# Shaping an antibody against TusC

The target is TusC, a small sulfur-relay protein from Salmonella typhi. Its binding site spans helices, strands and loops, mixing acidic side chains with polar and hydrophobic ones.

Target sequence: MKRIAFVFSTAPHGSASGREGLDALLATSALTEALGVFFISDGVFQLLPGQKPDAVLARDYIATFKLFDLYDIDQCWICAASLRERGLENVNFVVNATPLEPVALRRELGNYDVILRF

Starting antibody Fv: VH: EVQLVQSGAEVKKPGESLKISCKGSGYTDTDYRIGWVRQMPGKGLEWMGIISLGISNIRYSPSFQGQVTISADKSITTAYLQWSSLKASDTAMYYCARVDSYSTSGAFGLWGQGTLVTVSS VL: DIVMTQTPLSSPVTLGQPASISCRSSQSLGGSAGRYRLSWLQQRPGQPPRLLIYEGSKRFSGVPDRFSGSGAGTDFTLKISRVEAEDVGVYYCMQLYQKPRTFGGGTKVEIK

A model of the two together, with the target as the first chain:
Amino acid sequence: MKRIAFVFSTAPHGSASGREGLDALLATSALTEALGVFFISDGVFQLLPGQKPDAVLARDYIATFKLFDLYDIDQCWICAASLRERGLENVNFVVNATPLEPVALRRELGNYDVILRF
Amino acid sequence: EVQLVQSGAEVKKPGESLKISCKGSGYTDTDYRIGWVRQMPGKGLEWMGIISLGISNIRYSPSFQGQVTISADKSITTAYLQWSSLKASDTAMYYCARVDSYSTSGAFGLWGQGTLVTVSS
Amino acid sequence: DIVMTQTPLSSPVTLGQPASISCRSSQSLGGSAGRYRLSWLQQRPGQPPRLLIYEGSKRFSGVPDRFSGSGAGTDFTLKISRVEAEDVGVYYCMQLYQKPRTFGGGTKVEIK
Repeated sequence: MKRIAFVFSTAPHGSASGREGLDALLATSALTEALGVFFISDGVFQLLPGQKPDAVLARDYIATFKLFDLYDIDQCWICAASLRERGLENVNFVVNATPLEPVALRRELGNYDVILRF
Repeated sequence: EVQLVQSGAEVKKPGESLKISCKGSGYTDTDYRIGWVRQMPGKGLEWMGIISLGISNIRYSPSFQGQVTISADKSITTAYLQWSSLKASDTAMYYCARVDSYSTSGAFGLWGQGTLVTVSS
Repeated sequence: DIVMTQTPLSSPVTLGQPASISCRSSQSLGGSAGRYRLSWLQQRPGQPPRLLIYEGSKRFSGVPDRFSGSGAGTDFTLKISRVEAEDVGVYYCMQLYQKPRTFGGGTKVEIK
């Protein structure tokens, strides 16, 4: 069984990439448990509560991420260094992601066969 | 006021079927996850599996896959644990618990009172 | 599967004295300080488990402040600063890092 990593590396506004990644993740999670979610670099902004939806997109972005619990998506990692660089170490996120240092994050990512970037 | 109420104790013989229930009350949202935990007499806790009531998404511990069936009826906020053919080794206390992902990071913050299942000939 | 090892198996304690329970996991339950995927449960005699501590160190709502959790990586500790009669029971650690979820074997706290 292929293990699939969903890596979010871009901010939520000004691009549909994060929404496309989320939609793919939720569709995939209905078919397999063999998936992991990674938030790195500007992708850490995808998890902030109270984000104003992009003018191109009309959906409530925060409500969409709450579906992680419903779909039992709990292999969620976030780069601790990316959080420190952006002053977000103490911010509550809409998704329960485990912070990992870059070395540990790379090691965890190495457990996956397919890497999809968003 | 928010609680999980489990069905009553059961005394069964080997080979019989059984379905026990875990009903949520005091909340109307059916998008919670309910986990099942076994405690054999005088023993510790074992995670059996979990169900998402809203979409009936089910995950089993490998030790219990094919041994039990987890199901739900979201219209009455109820999760079920079911055996098609009980064994004496199924004698245990069975707990349901609700996952609270946003306030407790996926911990089991709400527990039912337990259902004692006794299987003896 | 992540193996959770608790020590001691039994902890007899004089009323008003501290108790300390250790839990060790076979692999790390997080990669940085805070937000570890480890919870502590209390099971009083004849009762269901109840949540005490989540994320390794955060006290659940309604839990007295004499309960505290600490630790990182693979090593976690539950402390009761002053044991009361109502604290008698079995304490379990539980990892939430991966499925299947696994529990420690339990530590019985009793009054001597």

Binder residues carry H: for the heavy chain or L: for the light, and residues without a prefix belong to TusC. Numbering is sequential along each chain. Every structure and binding outcome here is a computer model's prediction about the interface, and none is measured.

Each design is made from the best so far, called the reference, and compared with it. Its changes carry forward only if it becomes the new reference.

## The acidic loop and its surroundings

Problem: Would I regret ordering H:S105P in CDR-H3 with L:K99R in CDR-L3?

Solution: Probably; predicted binding gets worse. In the reference, H:Ser105 hydrogen-bonds to Asn96, and L:Lys99 forms salt bridges with Asp72 and Asp74 in the target's acidic loop. Arginine keeps the charge, whereas proline removes a hydroxyl and constrains the backbone. That makes proline a suspect, but the new pose is too uncertain to assign blame.

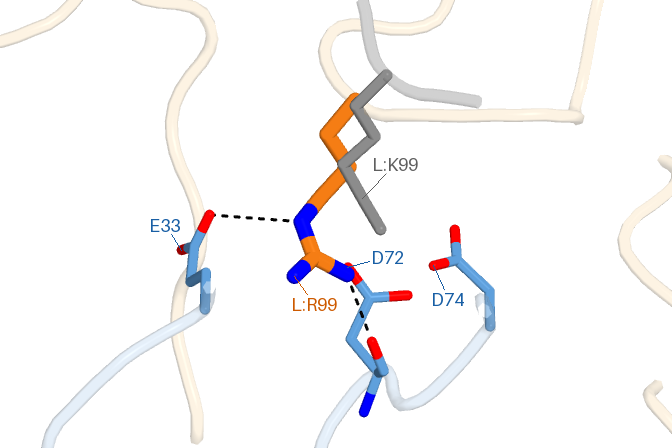
L:K99R is shown with the old side chain in gray, the new in orange, and target Glu33, Asp72 and Asp74 in blue. Each close-up shows one of several predicted models, with close polar atoms joined by dashes; the text counts only contacts that most of the models share.

Problem: Do H:D31Y in CDR-H1 and L:L29N in CDR-L1 leave binding unchanged?

Solution: No, computed binding goes down. H:Asp31 only grazes Asp69 and Leu70, and L:Leu29 has no lasting target contact. One change adds aromatic bulk and the other makes a hydrophobic position polar, but without a dependable new pose the loss goes unexplained.

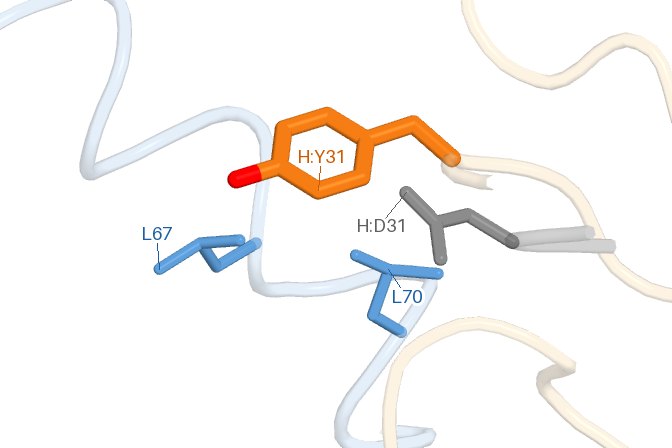
H:D31Y appears with target Leu67 and Leu70.

Problem: Does H:N57R in CDR-H2, with L:S32E in CDR-L1, compromise binding?

Solution: No, it is predicted to roughly match the reference, which stays. H:Asn57 hydrogen-bonds to the backbone of Tyr71, while L:Ser32 brushes Ala80, Pro99 and Glu101. Arginine can also donate hydrogen bonds, though where either new side chain settles is unclear.

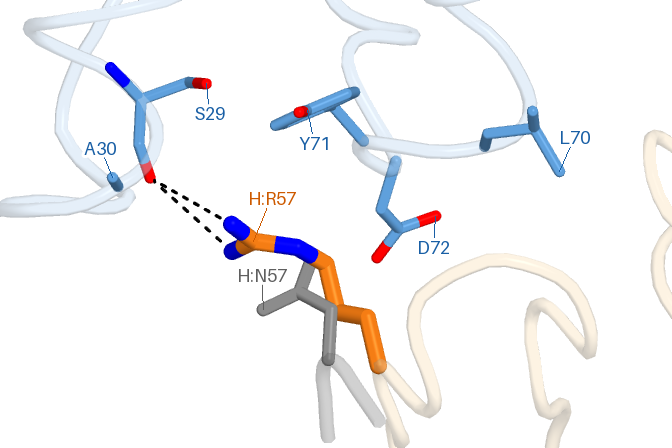
H:N57R appears with target Ser29, Leu70, Tyr71 and Asp72.

Problem: Would I regret ordering H:S101N, H:S105P and L:K99R together?

Solution: Probably; binding is expected to weaken. H:Ser101 and H:Ser105, both in CDR-H3, hydrogen-bond to Asp69 and Asn96 respectively. Replacing these small hydroxyl side chains may disturb the loop's fit, but no reliable pose confirms it.

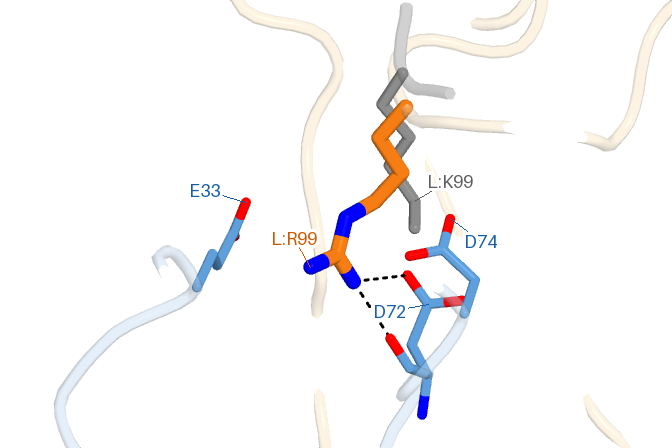
L:K99R is drawn with target Glu33, Asp72 and Asp74.

Problem: Is binding unchanged by H:S105G, L:E55Y and L:K99Y?

Solution: No, modelled binding falls. L:Glu55, in CDR-L2, has no steady target partner to lose. Glycine, however, lacks the hydroxyl that reaches Asn96, and neutral tyrosine cannot form lysine's salt bridges to Asp72 and Asp74. Lost charge is a plausible cause, although the new arrangement is unresolved.

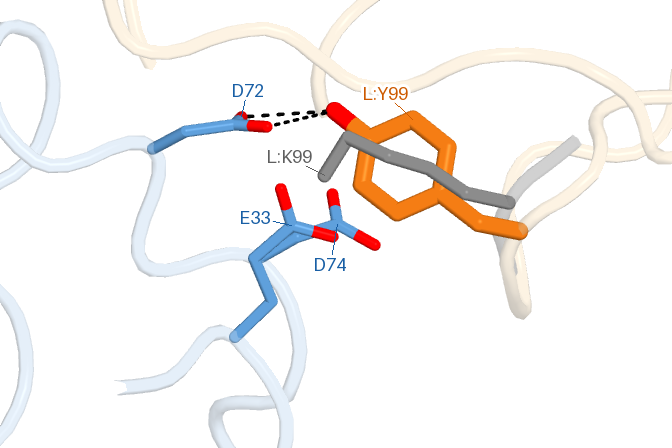
L:K99Y is drawn with target Glu33, Asp72 and Asp74.

Problem: Do H:S105G, L:S32E and L:K99R compromise binding relative to the reference?

Solution: No, predicted binding is about level, so the reference stands. L:Arg99 keeps the aspartate salt bridges, adds one to Glu33 and hydrogen-bonds to the Asp72 backbone. H:Tyr102 also gains contacts with Asp69, Ile73 and Asn96.

Against that, H:Gly105 only skims Asn96, L:Glu32 finds no steady partner, and the hydrogen bonds from H:Asn57 to Tyr71 and L:Arg37 to Thr98 disappear. Gains and losses may cancel.

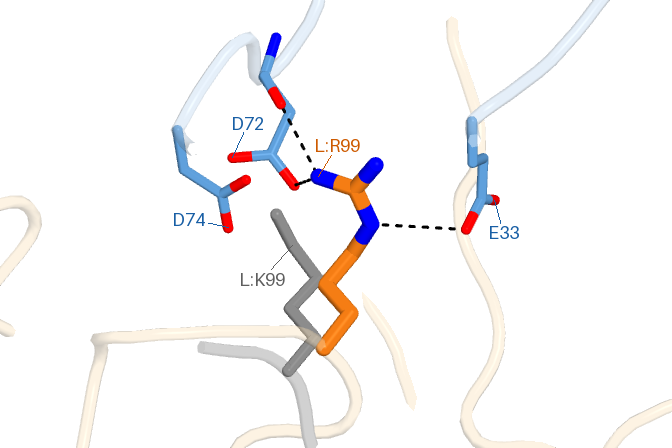
Target Glu33, Asp72 and Asp74 accompany L:K99R.

Problem: Would I regret ordering H:Y102F in CDR-H3 with L:Q98A in CDR-L3?

Solution: A little; computed binding is slightly worse. H:Tyr102 rests against Val94, and L:Gln98 hardly meets Gln75. Phenylalanine preserves the ring while dropping the hydroxyl, which might explain why the cost is small, but the pose is uncertain and neither change is tested alone.

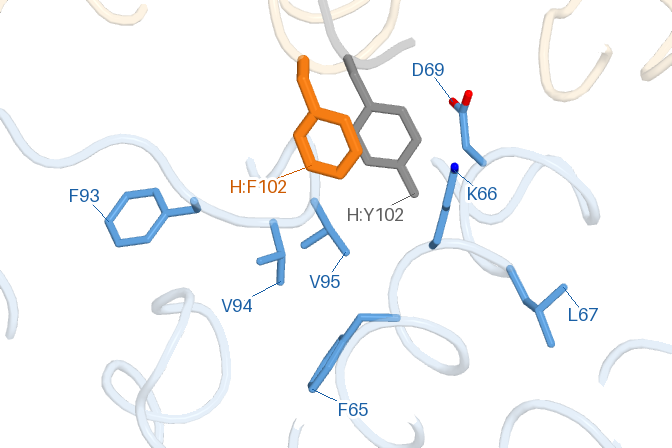
H:Y102F appears with target residues including Phe65, Asp69 and Val94.

## CDR-L1 and the edges of the site

Problem: Do H:D31Q, L:G31M and L:S32V leave binding as it is?

Solution: No, predicted binding drops. All three original residues are peripheral: H:Asp31 by Asp69 and Leu70, L:Gly31 by Pro99 and Leu100, and L:Ser32 also by Pro99. Bulkier side chains might hinder CDR-L1, but the model offers no trustworthy placement to check.

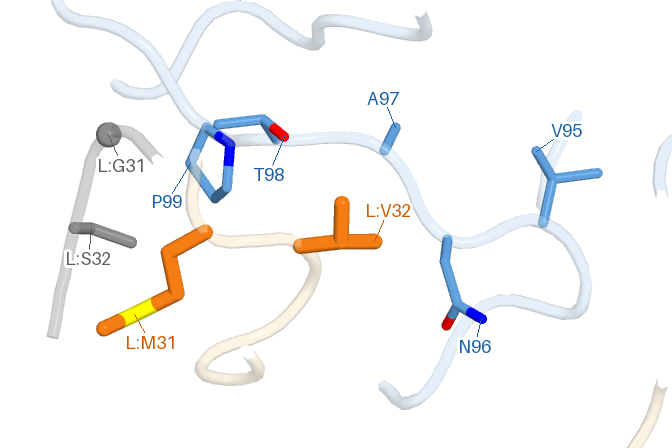
L:S32V and L:G31M appear with target Val95 through Pro99, the old binder overlaid on the new pose.

Problem: Do L:L29N, L:G30A and L:G34F, all in CDR-L1, compromise binding?

Solution: No, they bring a large predicted improvement, and this design becomes the reference. The pose shifts. Where L:Leu29 had no steady contact, the backbone of L:Asn29 hydrogen-bonds to Asn111. L:Gly30 grazed Thr98 and Leu100, whereas L:Ala30 grazes the helix bearing Glu108 and Asn111. L:Phe34, like the glycine before it, makes no lasting contact.

Elsewhere, L:Ala33 now packs against Trp77 and Glu108, and H:Arg33 gains a salt bridge to Asp74 as L:Lys99 loses its own. H:Asn57 lets go of Tyr71. The benefit seems to come from reseating the loop more than from contacts by the new side chains.

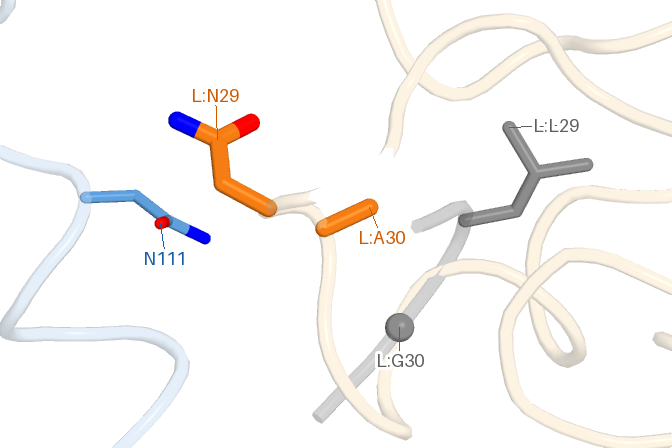
L:G30A and L:L29N appear with target Asn111, the old binder overlaid on the new pose.

## Leu70 and the neighboring aspartates

Problem: Would I regret ordering H:D31F, H:S52L and L:Y97V?

Solution: Very likely; modelled binding is far worse. In the reference, H:Ser52 of CDR-H2 sits against Leu70 and hydrogen-bonds to its backbone. L:Tyr97 of CDR-L3 hydrogen-bonds to Glu108 and Asn111, and through its backbone to Gln75. Leucine and valine lack hydroxyls, so these changes look costlier than replacing peripheral H:Asp31, though the new pose is unreliable.

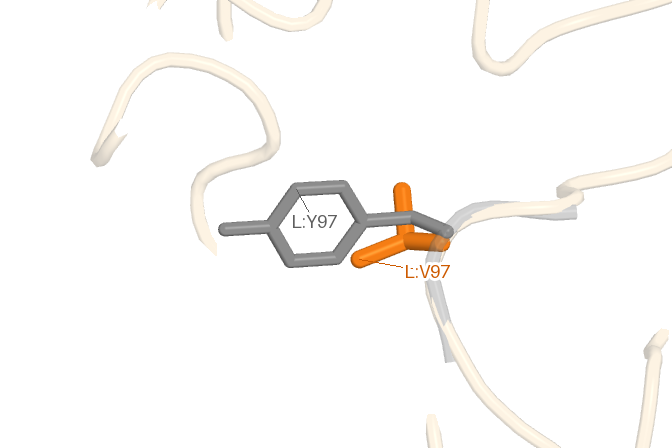
L:Y97V is shown with the old binder overlaid on the new pose and no target residue near enough to draw.

Problem: Do H:D31Y, H:G54A and L:K99R leave binding unchanged?

Solution: No, it is predicted to go down. Locally, things look attractive: H:Tyr31 and CDR-H2's H:Ala54 turn glancing contact with Leu70 into packing, and L:Arg99 extends lysine's salt bridging from Asp72 to Glu33 and Asp74. Yet H:Arg33 loses Asp74, L:Ala33 loses Glu108 and L:Arg37 loses Gln75. These indirect losses may outweigh the gains.

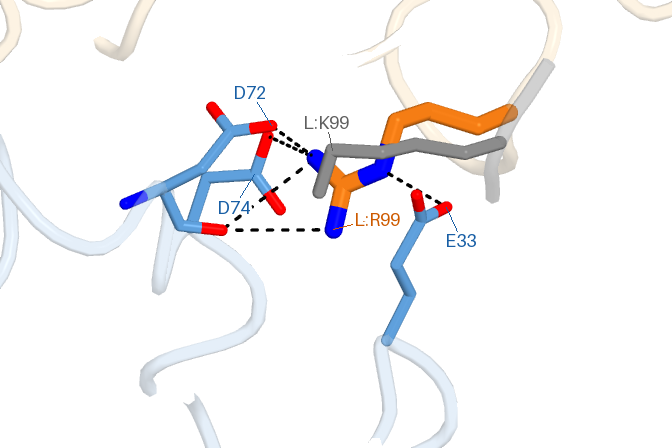
L:K99R is seen beside target Glu33, Asp72 and Asp74.

Problem: Do H:D31Y, H:F108L and L:K99R compromise binding?

Solution: No, computed binding improves slightly, making this the reference. H:Tyr31 lays its ring against Lys66 and Leu70, and L:Arg99 forms salt bridges with Asp74 as well as Asp72. H:Leu108 in CDR-H3, like the phenylalanine it replaces, has no steady target contact.

L:Arg37 again loses Gln75, but the previous design's other losses do not recur. Keeping H:Gly54, an indirect effect of H:Leu108, or both could account for the difference.

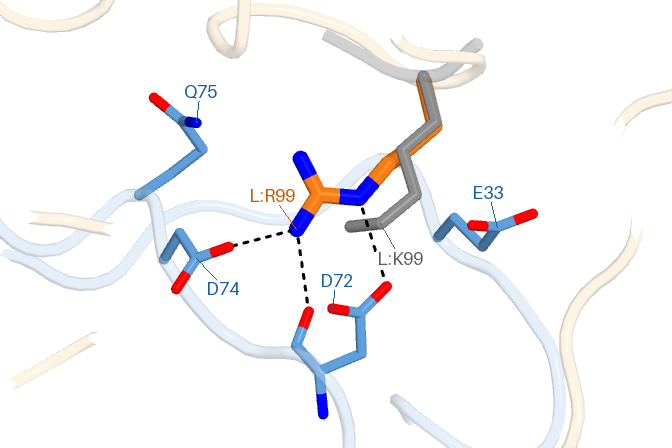
L:K99R is seen beside target Glu33, Asp72, Asp74 and Gln75.

Problem: Would I regret ordering H:R33S in CDR-H1 with L:R101N in CDR-L3?

Solution: Very likely; expected binding falls sharply. H:Arg33 forms salt bridges with Asp69, Asp72 and Asp74, and L:Arg101 with Asp72 and Asp74. No convincing pose emerges for the short, neutral replacements, which probably leave this acidic cluster short of countercharge.

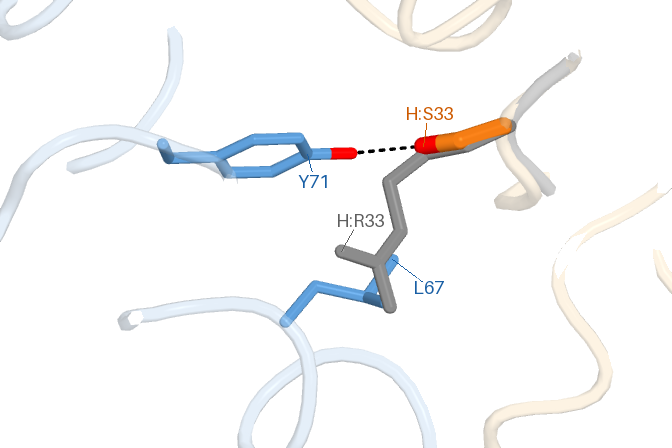
H:R33S appears with target Leu67 and Tyr71, the old binder overlaid on the new pose.

## Trp77 and the Asn111 helix

Problem: Is binding unchanged by L:G31Y, L:Y97H and L:R99N?

Solution: No, predicted binding is far weaker. L:Gly31 lies just within reach of Arg107 and Asn111, where tyrosine may crowd the loop. Histidine may fall short of L:Tyr97's partners, Glu108 and Asn111, and asparagine cannot keep L:Arg99's salt bridges. With the pose in doubt, any of these could contribute.

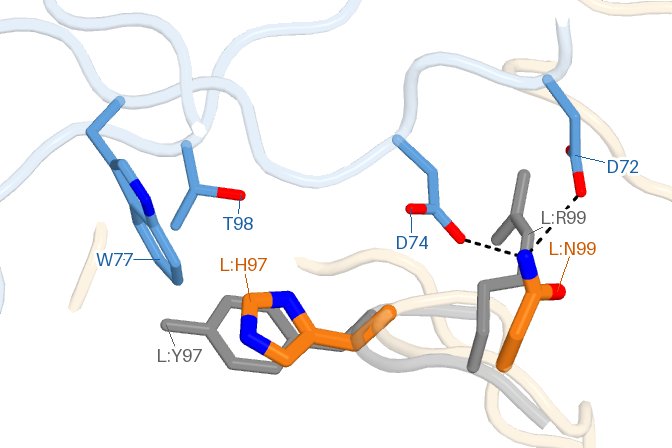
L:Y97H and L:R99N appear with target Asp72, Asp74, Trp77 and Thr98, the old binder overlaid on the new pose.

Problem: Do H:G54I and L:A33I compromise binding?

Solution: Yes, modelled binding suffers. H:Ile54 packs against Leu70, which glycine only brushed, and L:Ile33 adds Leu100 to alanine's contacts with Trp77 and Glu108. Meanwhile, H:Tyr31 trades Lys66 for Leu67, and H:Arg59 loses its hydrogen bond to the Tyr71 backbone while gaining a salt bridge to Glu33. The contacts give no clear cause, though added bulk may displace neighbors.

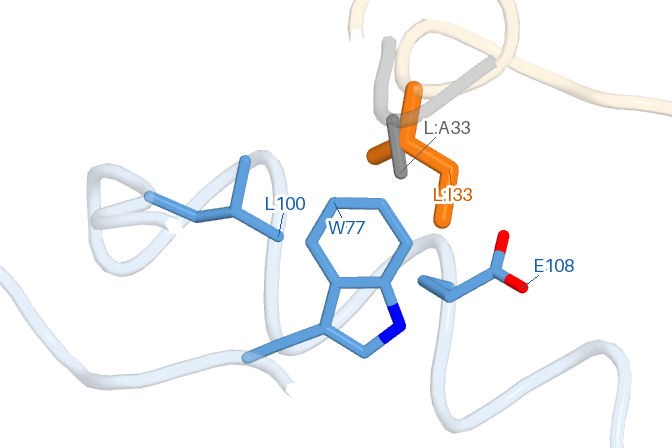
L:A33I is drawn with target Trp77, Leu100 and Glu108.

Problem: Would I regret ordering H:G106N in CDR-H3 with L:N29H?

Solution: No, predicted binding improves slightly, and this becomes the reference. H:Asn106 packs against Asp74, which glycine scarcely reached. L:Asn29 had slipped to a light touch on Asn111, and L:His29 restores the backbone hydrogen bond. H:Asn57 also regains Tyr71. The margin may be narrow because H:Arg33 loses Asp74, H:Tyr102 loses a backbone bond to Asn96, and L:Ala33 leaves Glu108.

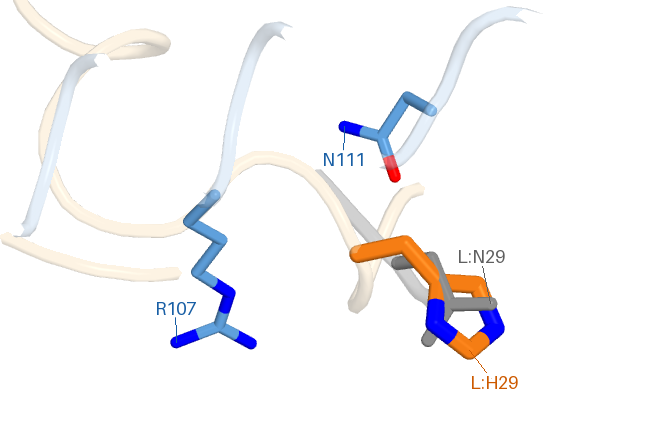
L:N29H is drawn with target Arg107 and Asn111.

Problem: Do H:S105N and CDR-L1's L:R37L leave binding unchanged?

Solution: No, computed binding declines. H:Asn105 exchanges serine's hydrogen bond to Asn96 for packing there and a bond to Thr98. L:Leu37 keeps contact with Trp77 and adds Gln75, but cannot make arginine's hydrogen bonds to Thr98 and the Cys76 backbone. Among other rearrangements, L:His29 loses its bond to Asn111. New contacts apparently fail to repay the lost polar ones.

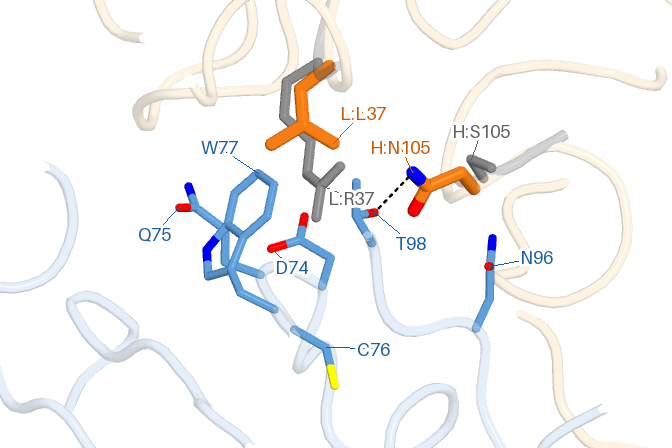
L:R37L and H:S105N appear with target Gln75, Cys76, Trp77, Asn96 and Thr98.

## The whole interface

The best design carries H:D31Y, H:G106N, H:F108L, L:L29H, L:G30A, L:G34F and L:K99R. It is predicted to bind far better than the start, and its interface is modelled with confidence.

Final sequence: VH: EVQLVQSGAEVKKPGESLKISCKGSGYTDTYYRIGWVRQMPGKGLEWMGIISLGISNIRYSPSFQGQVTISADKSITTAYLQWSSLKASDTAMYYCARVDSYSTSNALGLWGQGTLVTVSS VL: DIVMTQTPLSSPVTLGQPASISCRSSQSHAGSAFRYRLSWLQQRPGQPPRLLIYEGSKRFSGVPDRFSGSGAGTDFTLKISRVEAEDVGVYYCMQLYQRPRTFGGGTKVEIK

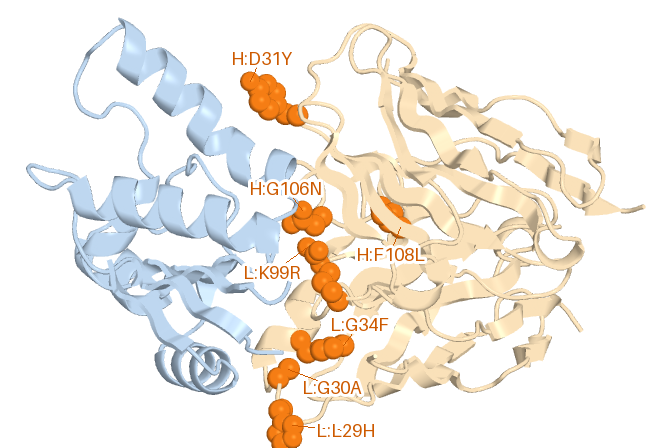
The whole complex shows TusC in pale blue and the binder in pale orange, with side chains that differ from the start as orange spheres.

What, then, does TusC want? The predictions favor long, positive side chains facing its acids: H:Arg33 at Asp69 and Asp72, and L:Arg99 and L:Arg101 at Asp72 and Asp74, with L:Arg99 also reaching Glu33.

Around that center they favor hydrogen-bonding side chains: small serines at H:52, H:101 and H:105 for the Leu70 backbone, Asp69 and Asn96, L:Arg37 for the Cys76 backbone and Thr98, and L:Tyr97 for Glu108 and Asn111. Aromatic packing comes from H:Tyr31 on Leu70, H:Tyr102 on Phe65 and L:Tyr36 on Trp77. The largest predicted gain accompanies a CDR-L1 that brings its backbone to Asn111 and small L:Ala33 to Trp77.

Because the changes come in groups, lessons about single positions remain inferences. Still, the predictions disfavor designs that neutralize the positive residues, replace L:Tyr97, put proline at H:105 or enlarge H:Gly54, even when the larger side chain adds packing of its own.